# Shaping a minibinder for nascent polypeptide-associated complex protein

The target is the nascent polypeptide-associated complex protein from Candidatus Woesearchaeota.

Target sequence: MIPKINPRDMQKAMQRLGIKQEEIDAEEVIIKTSSKEIIIKEPQVLKVNMMGQDSFQISGKIQEKPILRITEEDIKTVMEQSDVSREKALKALEENNGDLAAAILSLKK

Starting binder sequence: NPPRYELVGVLPFTTRSGKRVRIYKYRNVDTGEVVYDVEASSPDLTDDDREMILVGALIVQNFLRRQ

In silico complex, binder last:
């Protein structure tokens, strides 16, 4: 249980301790990794500086999108199996998260 | 079933005395109850260290109330 402190006393303590905070009015937060993007929609973002050390408190609606590694071999396979153009094969692979079987299936009538 | 808590916030910092601290905020997924846990690199916390931890915890607590 955290004791309550009135806002004025908290502000003085923060000044003495070298603590700053800033609310950031962001439209979204994007975290890029080697394998995926994490996208946070309608975010609430608080930047906290503790003695010169920055950190962020973030909440919101989280979406994850993989970074697809679609090879030329994959594209050729879809083109050959589904008798479609390179553009259509690539689009089908992208829409199916790089899954060859799902991409081919999606191009069938 | 055991109570389920999800991690909803982490505030890491190093105190003036050099202690590495992490303040964890958890919320019970069933009741919405919030609990805090503090991890420090040493148990030998100064009064200044404890005050930084208190203020840090209040910052993390107040973050939800601004919603």

None of these binders has been made or tested; all structures and outcomes are computed.

## The target's N-terminus and the binder's helix

Given Tyr36Ile, in its third strand, the binder is predicted to bind better. Both side chains lie against target Ile2, so a compact aliphatic group may suit this spot better than a phenol ring. Elsewhere, binder Leu64 gains contact with target Ser59, while a contact with target Ser55 and hydrogen bonds to Gln53 and Gln44 are lost. This variant becomes the reference, the design on which further changes are made and judged.

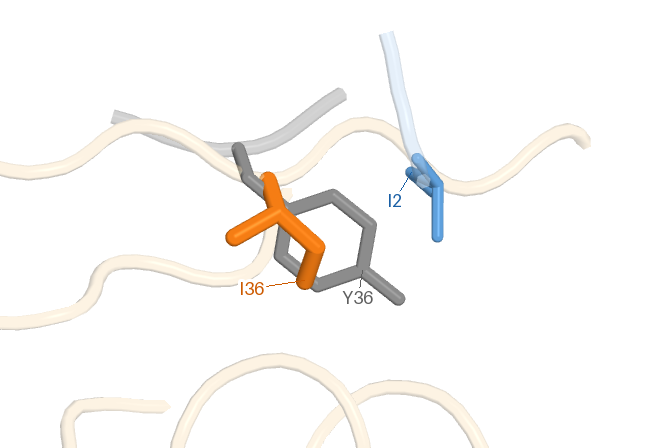
Tyr36Ile beside target Ile2, with the old side chain in gray, the new one in orange and the target in blue. Only one of the repeated predictions is pictured each time, with dashes for its possible hydrogen bonds; the description keeps to bonds found in a majority of the models.

The calculations predict that Leu58Val, Ile59Asn and Gln61Met together greatly weaken binding. In the reference, these helix positions cover target Ile2, Ile5, Met10 and Val48, but the variant has no reliable placement. Shortening one nonpolar side chain and making another polar may spoil the fit, although no single change can be blamed.

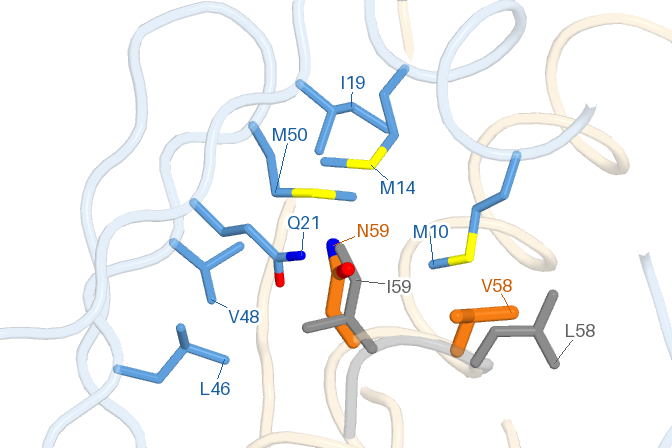
Leu58Val and Ile59Asn laid onto the reference pose, near target Met10, Met14 and Val48.

Compared with the reference, Gly56Val produces far looser predicted binding. This helix glycine only grazes target Met50, and with valine no dependable complex emerges. The absence of a side chain probably lets the helix approach closely.

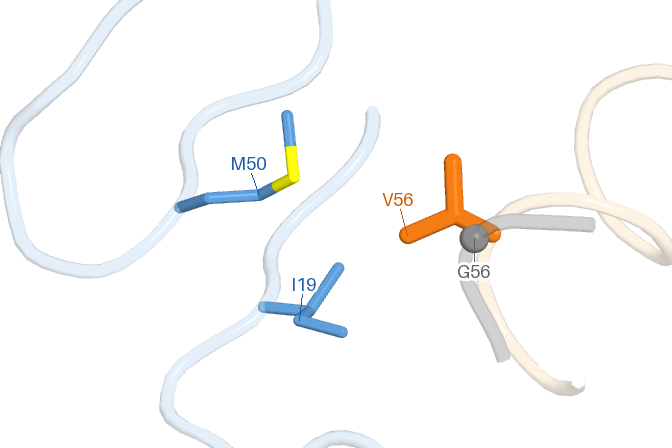
Gly56Val with target Ile19 and Met50.

Leu58Phe is expected to leave the binder holding the target much less tightly. Leucine fits among target Ile2, Ile5 and Met10, whereas phenylalanine keeps only Met10. Hydrophobicity alone seems insufficient here, since a rigid, flat ring cannot reproduce the shape of a branched chain.

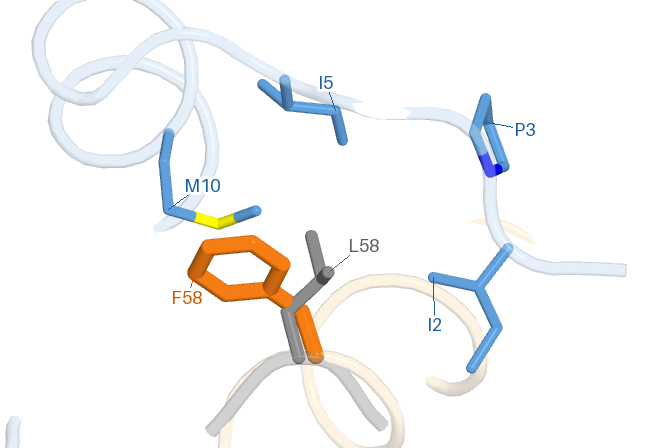
Leu58Phe with target Ile2, Pro3, Ile5 and Met10.

## The first strand and the helix face

If the binder carries Leu11Thr, it is predicted to bind far worse. Leu11, in the first strand, rests on target Val48, and the variant cannot be positioned with confidence. Threonine generally suits strands, but it is probably too short and polar for this contact.

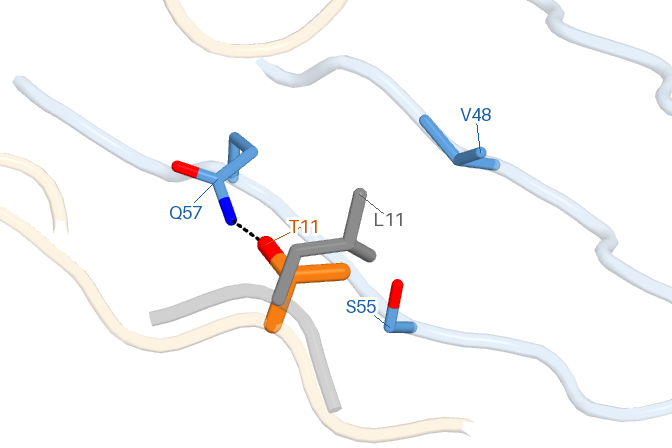
Leu11Thr with target Val48, Ser55 and Gln57.

In the calculations, Val55Tyr, Leu58Glu and Ile59Val together weaken binding sharply. Binder Tyr55 spreads over target Ile5, Met10, Ala13, Met14 and Leu17 but gives up Ile19. Binder Glu58 loses target Ile2, while position 59 keeps target Val48 and adds Met14. Wider contact need not be better contact: a carboxylate against target Ile5 and Met10 is plausibly costly, though its effect is not isolated.

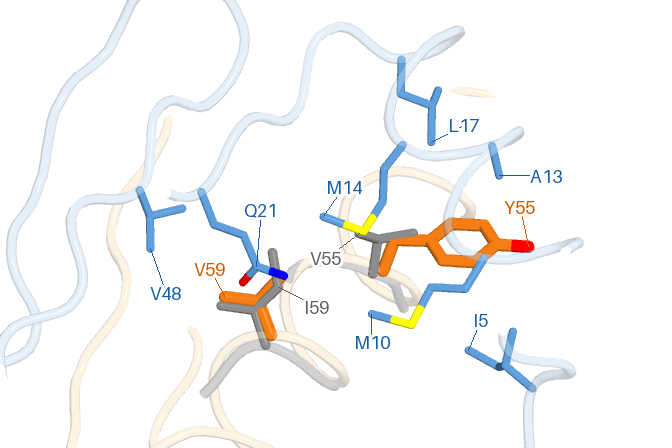
Val55Tyr and Ile59Val with target Met10, Met14, Leu17 and Val48.

Set against the reference, Arg66Thr gives roughly equivalent predicted binding. Arg66, at the helix's end, forms a salt bridge with target Glu23 in the starting design but merely brushes target Gln44 in the reference. Threonine makes no lasting contact, so apparently little is lost. The reference keeps arginine.

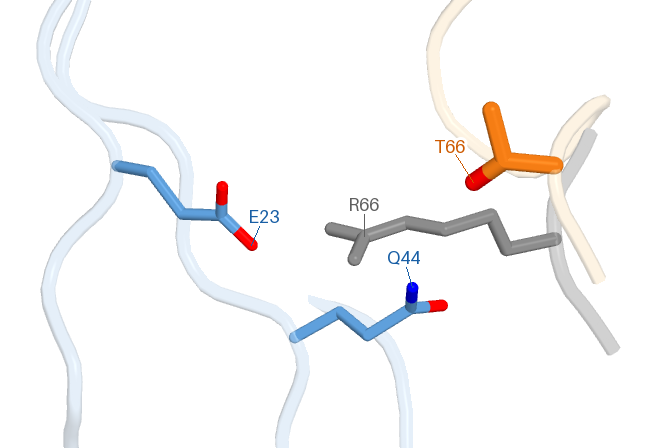
Arg66Thr with target Glu23 and Gln44.

Phe13Tyr, by prediction, leaves the binder less tightly bound. Either ring reaches from the first strand to target Met50, so the contacts do not explain the difference. The added hydroxyl may be unwelcome near the nonpolar methionine.

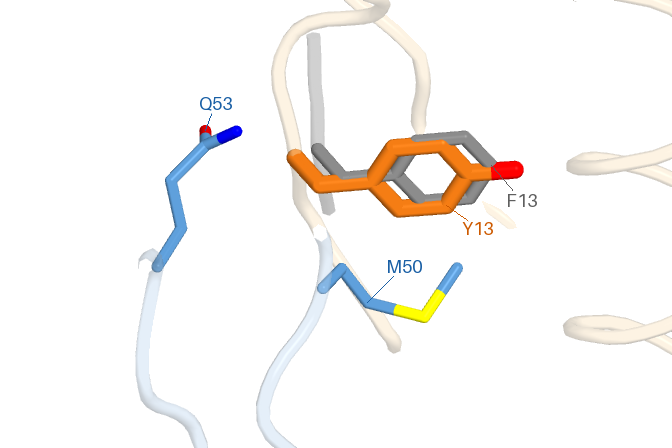
Phe13Tyr with target Met50 and Gln53.

With Met52Phe in its helix, the binder is expected to bind worse. Phenylalanine retains target Leu17, Met50 and Met51 and adds Ile19, and binder Arg16 gains a hydrogen bond to the backbone of target Leu17. These gains do not account for the result; perhaps flexible methionine fits with less strain.

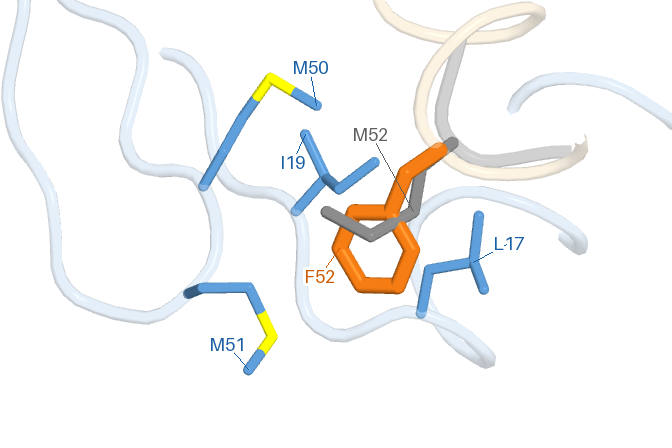
Met52Phe among target Leu17, Ile19, Met50 and Met51.

The combination of Gly9Asn, Val55Asp and Phe63Tyr is computed to weaken binding severely. In the reference, binder Gly9 skims target Gln57, binder Val55 meets target Leu17 and Ile19, and binder Phe63 lies across the target's strands. The variant has no convincing bound arrangement. Burying a charge at position 55 is one plausible cause, but the other changes may contribute.

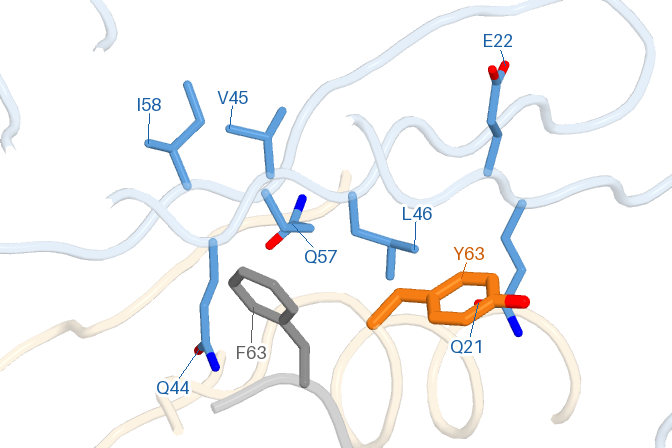
Phe63Tyr laid onto the reference pose, near target Gln44, Leu46, Gln57 and Ile58.

## The target's strands and the flanking contacts

Relative to the reference, Phe63Trp produces tighter predicted binding. Late in the helix, phenylalanine touches target Gln44, Leu46, Gln57, Ile58 and Ser59. Tryptophan keeps Gln44 and Leu46 and trades the others for Glu23 and Val45, while binder Leu64 loses target Ser59. The broader indole may better cover this mixed polar and nonpolar surface. The new reference carries Tyr36Ile and Phe63Trp.

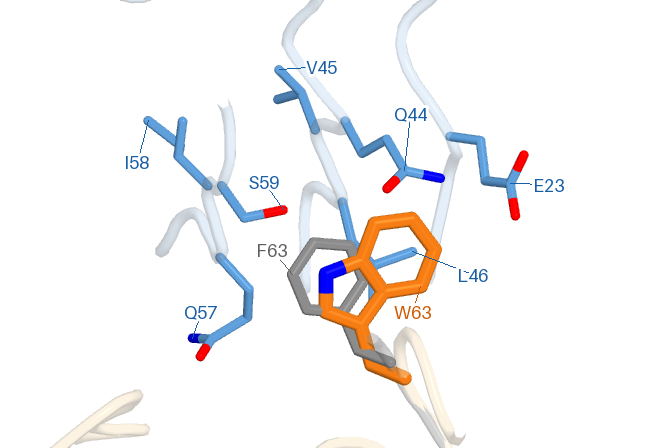
Phe63Trp with target Glu23, Gln44, Val45, Leu46 and Gln57.

Phe13Thr is expected to loosen the binder's hold. Threonine still reaches target Met50, and binder Pro12 and Met52 gain contacts with target Ser55 and Met50, respectively. Since both a small and a large hydroxyl-bearing residue fall short, position 13 appears to prefer a wholly nonpolar side chain.

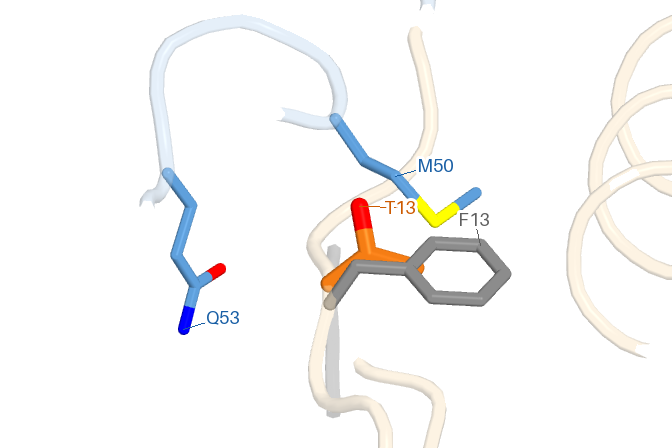
Phe13Thr with target Met50 and Gln53.

Given Gln61Leu, the binder is predicted to bind far worse. This helix position touches target Ile2 before and after, but binder Ile36 loses that same partner, while binder Pro12 gains target Ser55. Leucine may disturb the arrangement around the target's N-terminus, although the contacts hardly explain so large a loss.

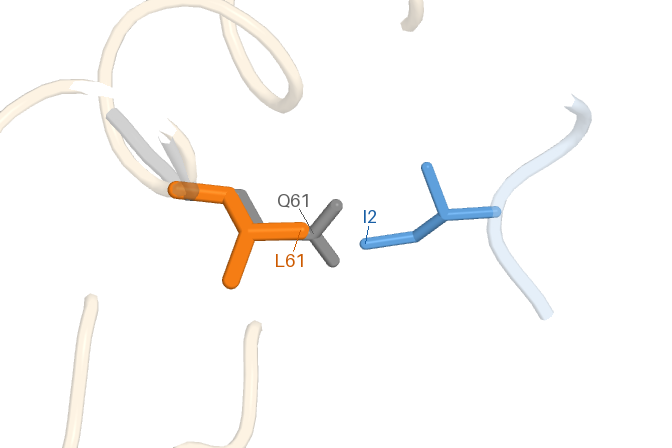
Gln61Leu beside target Ile2.

In the calculations, Val10Ile leaves binding about the same. Both residues hydrogen-bond to target Gln57 through the backbone of the first strand, which an exchange of similar β-branched side chains would be expected to preserve. The reference is unchanged.

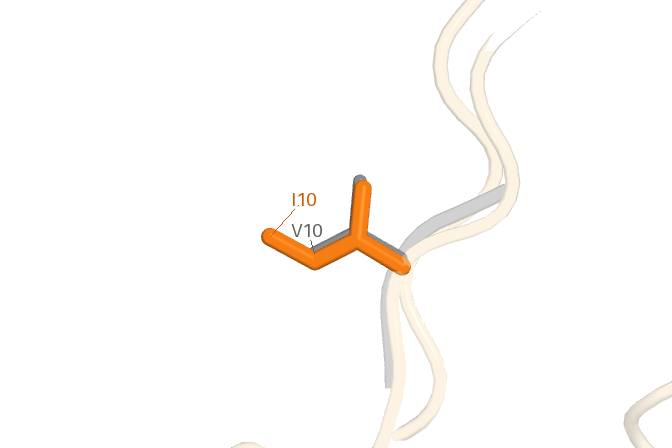
Val10Ile, with no target residue near enough to be drawn.

## Strands and helix together

Compared with the reference, Phe13Tyr, Glu51Asp and Ile59Leu together produce much looser predicted binding. In the reference, binder Phe13 meets target Met50, binder Glu51 pairs with target Arg16 and touches Leu17, and binder Ile59 contacts target Gln21 and Val48. The variant's placement is uncertain. Phe13Tyr is already unfavorable alone, and a shorter acid and altered branching may add to the cost.

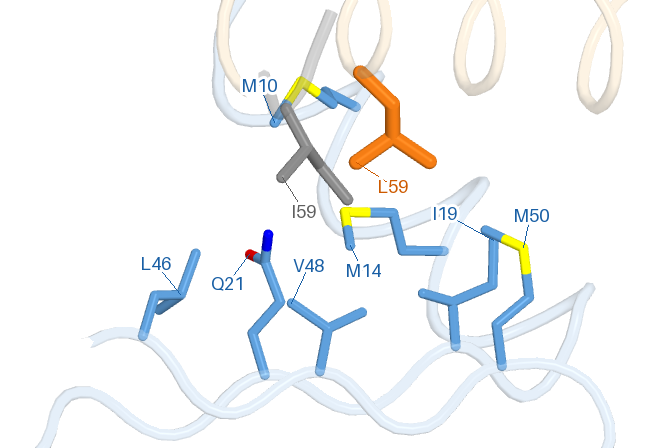
Ile59Leu with target Met10, Met14, Gln21 and Val48.

Val10Ile, Lys25Phe and Asp48Glu together are expected to leave the binder more tightly bound. Binder Ile10 keeps the backbone bond to target Gln57, and position 25, in the second strand, has no stable target contact as either residue. Early in the helix, Glu48 settles against target Leu17, which the shorter aspartate scarcely reaches. Binder Ile59 shifts from target Val48 to Met14, binder Gln67 gains a hydrogen bond to target Ser59, and binder Leu64 leaves target Gln44. Val10Ile is neutral alone, which points toward the other changes without separating them. All three enter the reference.

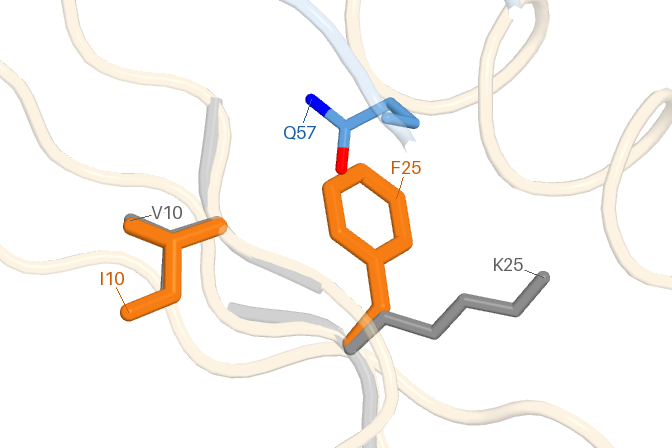
Val10Ile and Lys25Phe with target Gln57.

If the binder receives Pro12His, Leu58Gly and Trp63Leu, it is predicted to bind far worse. His12 loses proline's faint contact with target Ser55. Binder Gly58 retains only a trace of contact with target Met10, and binder Leu63 touches only Leu46 of tryptophan's broad target patch. Binder Leu11 and Gln61 also lose target Met50 and Ile2, respectively. Lost nonpolar surface is a likely cause, and glycine may also destabilize the helix.

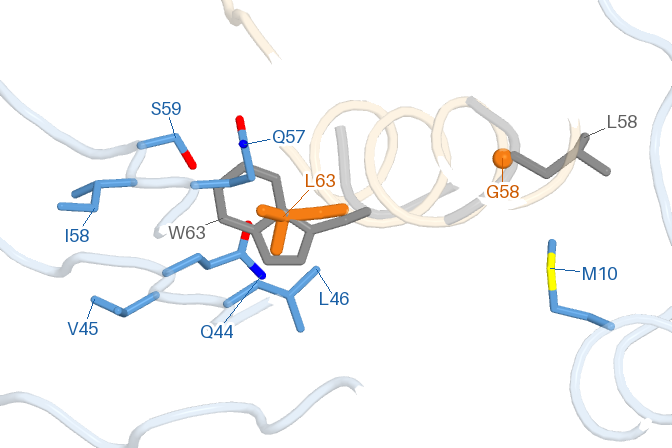
Trp63Leu and Leu58Gly with target Met10, Gln44, Leu46 and Gln57.

The calculations predict that Leu11Asn, Thr14Gln and Met52Phe together greatly weaken binding. Position 11 exchanges nonpolar contacts with target Val48 and Met50 for a hydrogen bond to Ser55. Binder Gln14 preserves the backbone bond to target Gln53, and binder Phe52 adds target Ile19 and Met50. Meanwhile, binder Glu48, Leu54 and Gln61 lose target Leu17, Pro3 and Ile2, respectively. The result agrees with the single changes at positions 11 and 52, though their shares here are unknown.

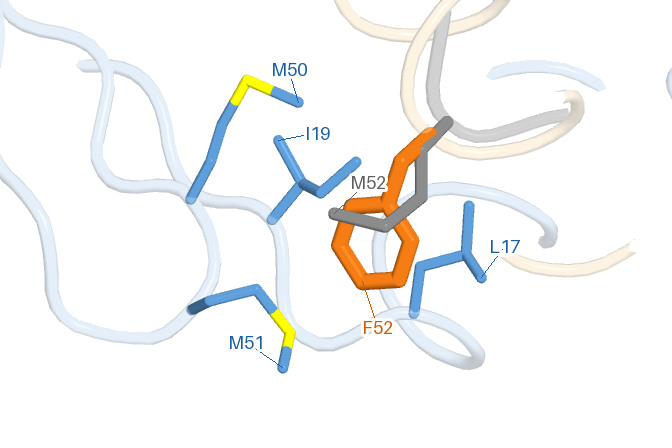
Met52Phe with target Leu17, Ile19, Met50 and Met51.

## The whole interface

The best design carries Val10Ile, Lys25Phe, Tyr36Ile, Asp48Glu and Phe63Trp. Its interface is modelled with confidence, and it is predicted to bind far better than the starting design.

Final binder sequence: NPPRYELVGILPFTTRSGKRVRIYFYRNVDTGEVVIDVEASSPDLTDEDREMILVGALIVQNWLRRQ

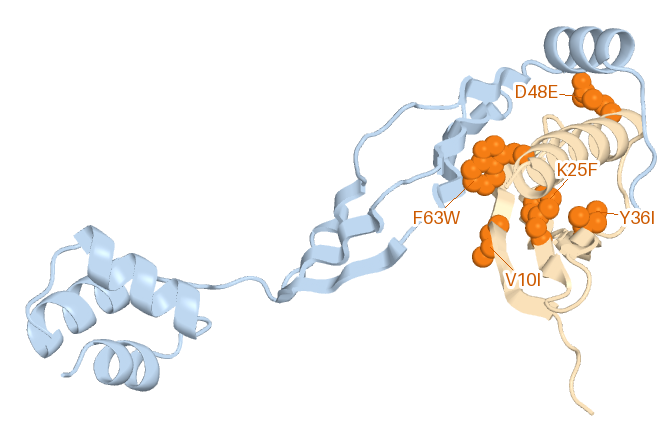
The final complex, with the target in pale blue, the binder in pale orange and the side chains that differ from the start as orange spheres.

The predictions favor a binder helix with a closely fitted, nonaromatic center. Met52, Val55, Leu58 and Ile59 together cover target Ile2, Ile5, Met10, Met14, Leu17 and Ile19, while binder Gly56 appears to leave room for close approach. Tryptophan is preferred at position 63, against the target's strands, and binder Ile36 and Gln61 are preferred around target Ile2. The best design keeps its charged contacts toward the helix ends, with Glu48 against target Leu17, Glu51 paired with target Arg16, and the apparently less important Arg66 paired with target Glu23.

In the binder's first strand, the predictions favor nonpolar Leu11 and Phe13 over target Val48 and Met50, flanked by backbone hydrogen bonds from positions 10 and 14. They disfavor polar replacements at 11 and 13, phenylalanine at 52 or 58, valine at 56 and leucine at 61. Less directly, the combined changes argue against charging or shrinking the helix's nonpolar face.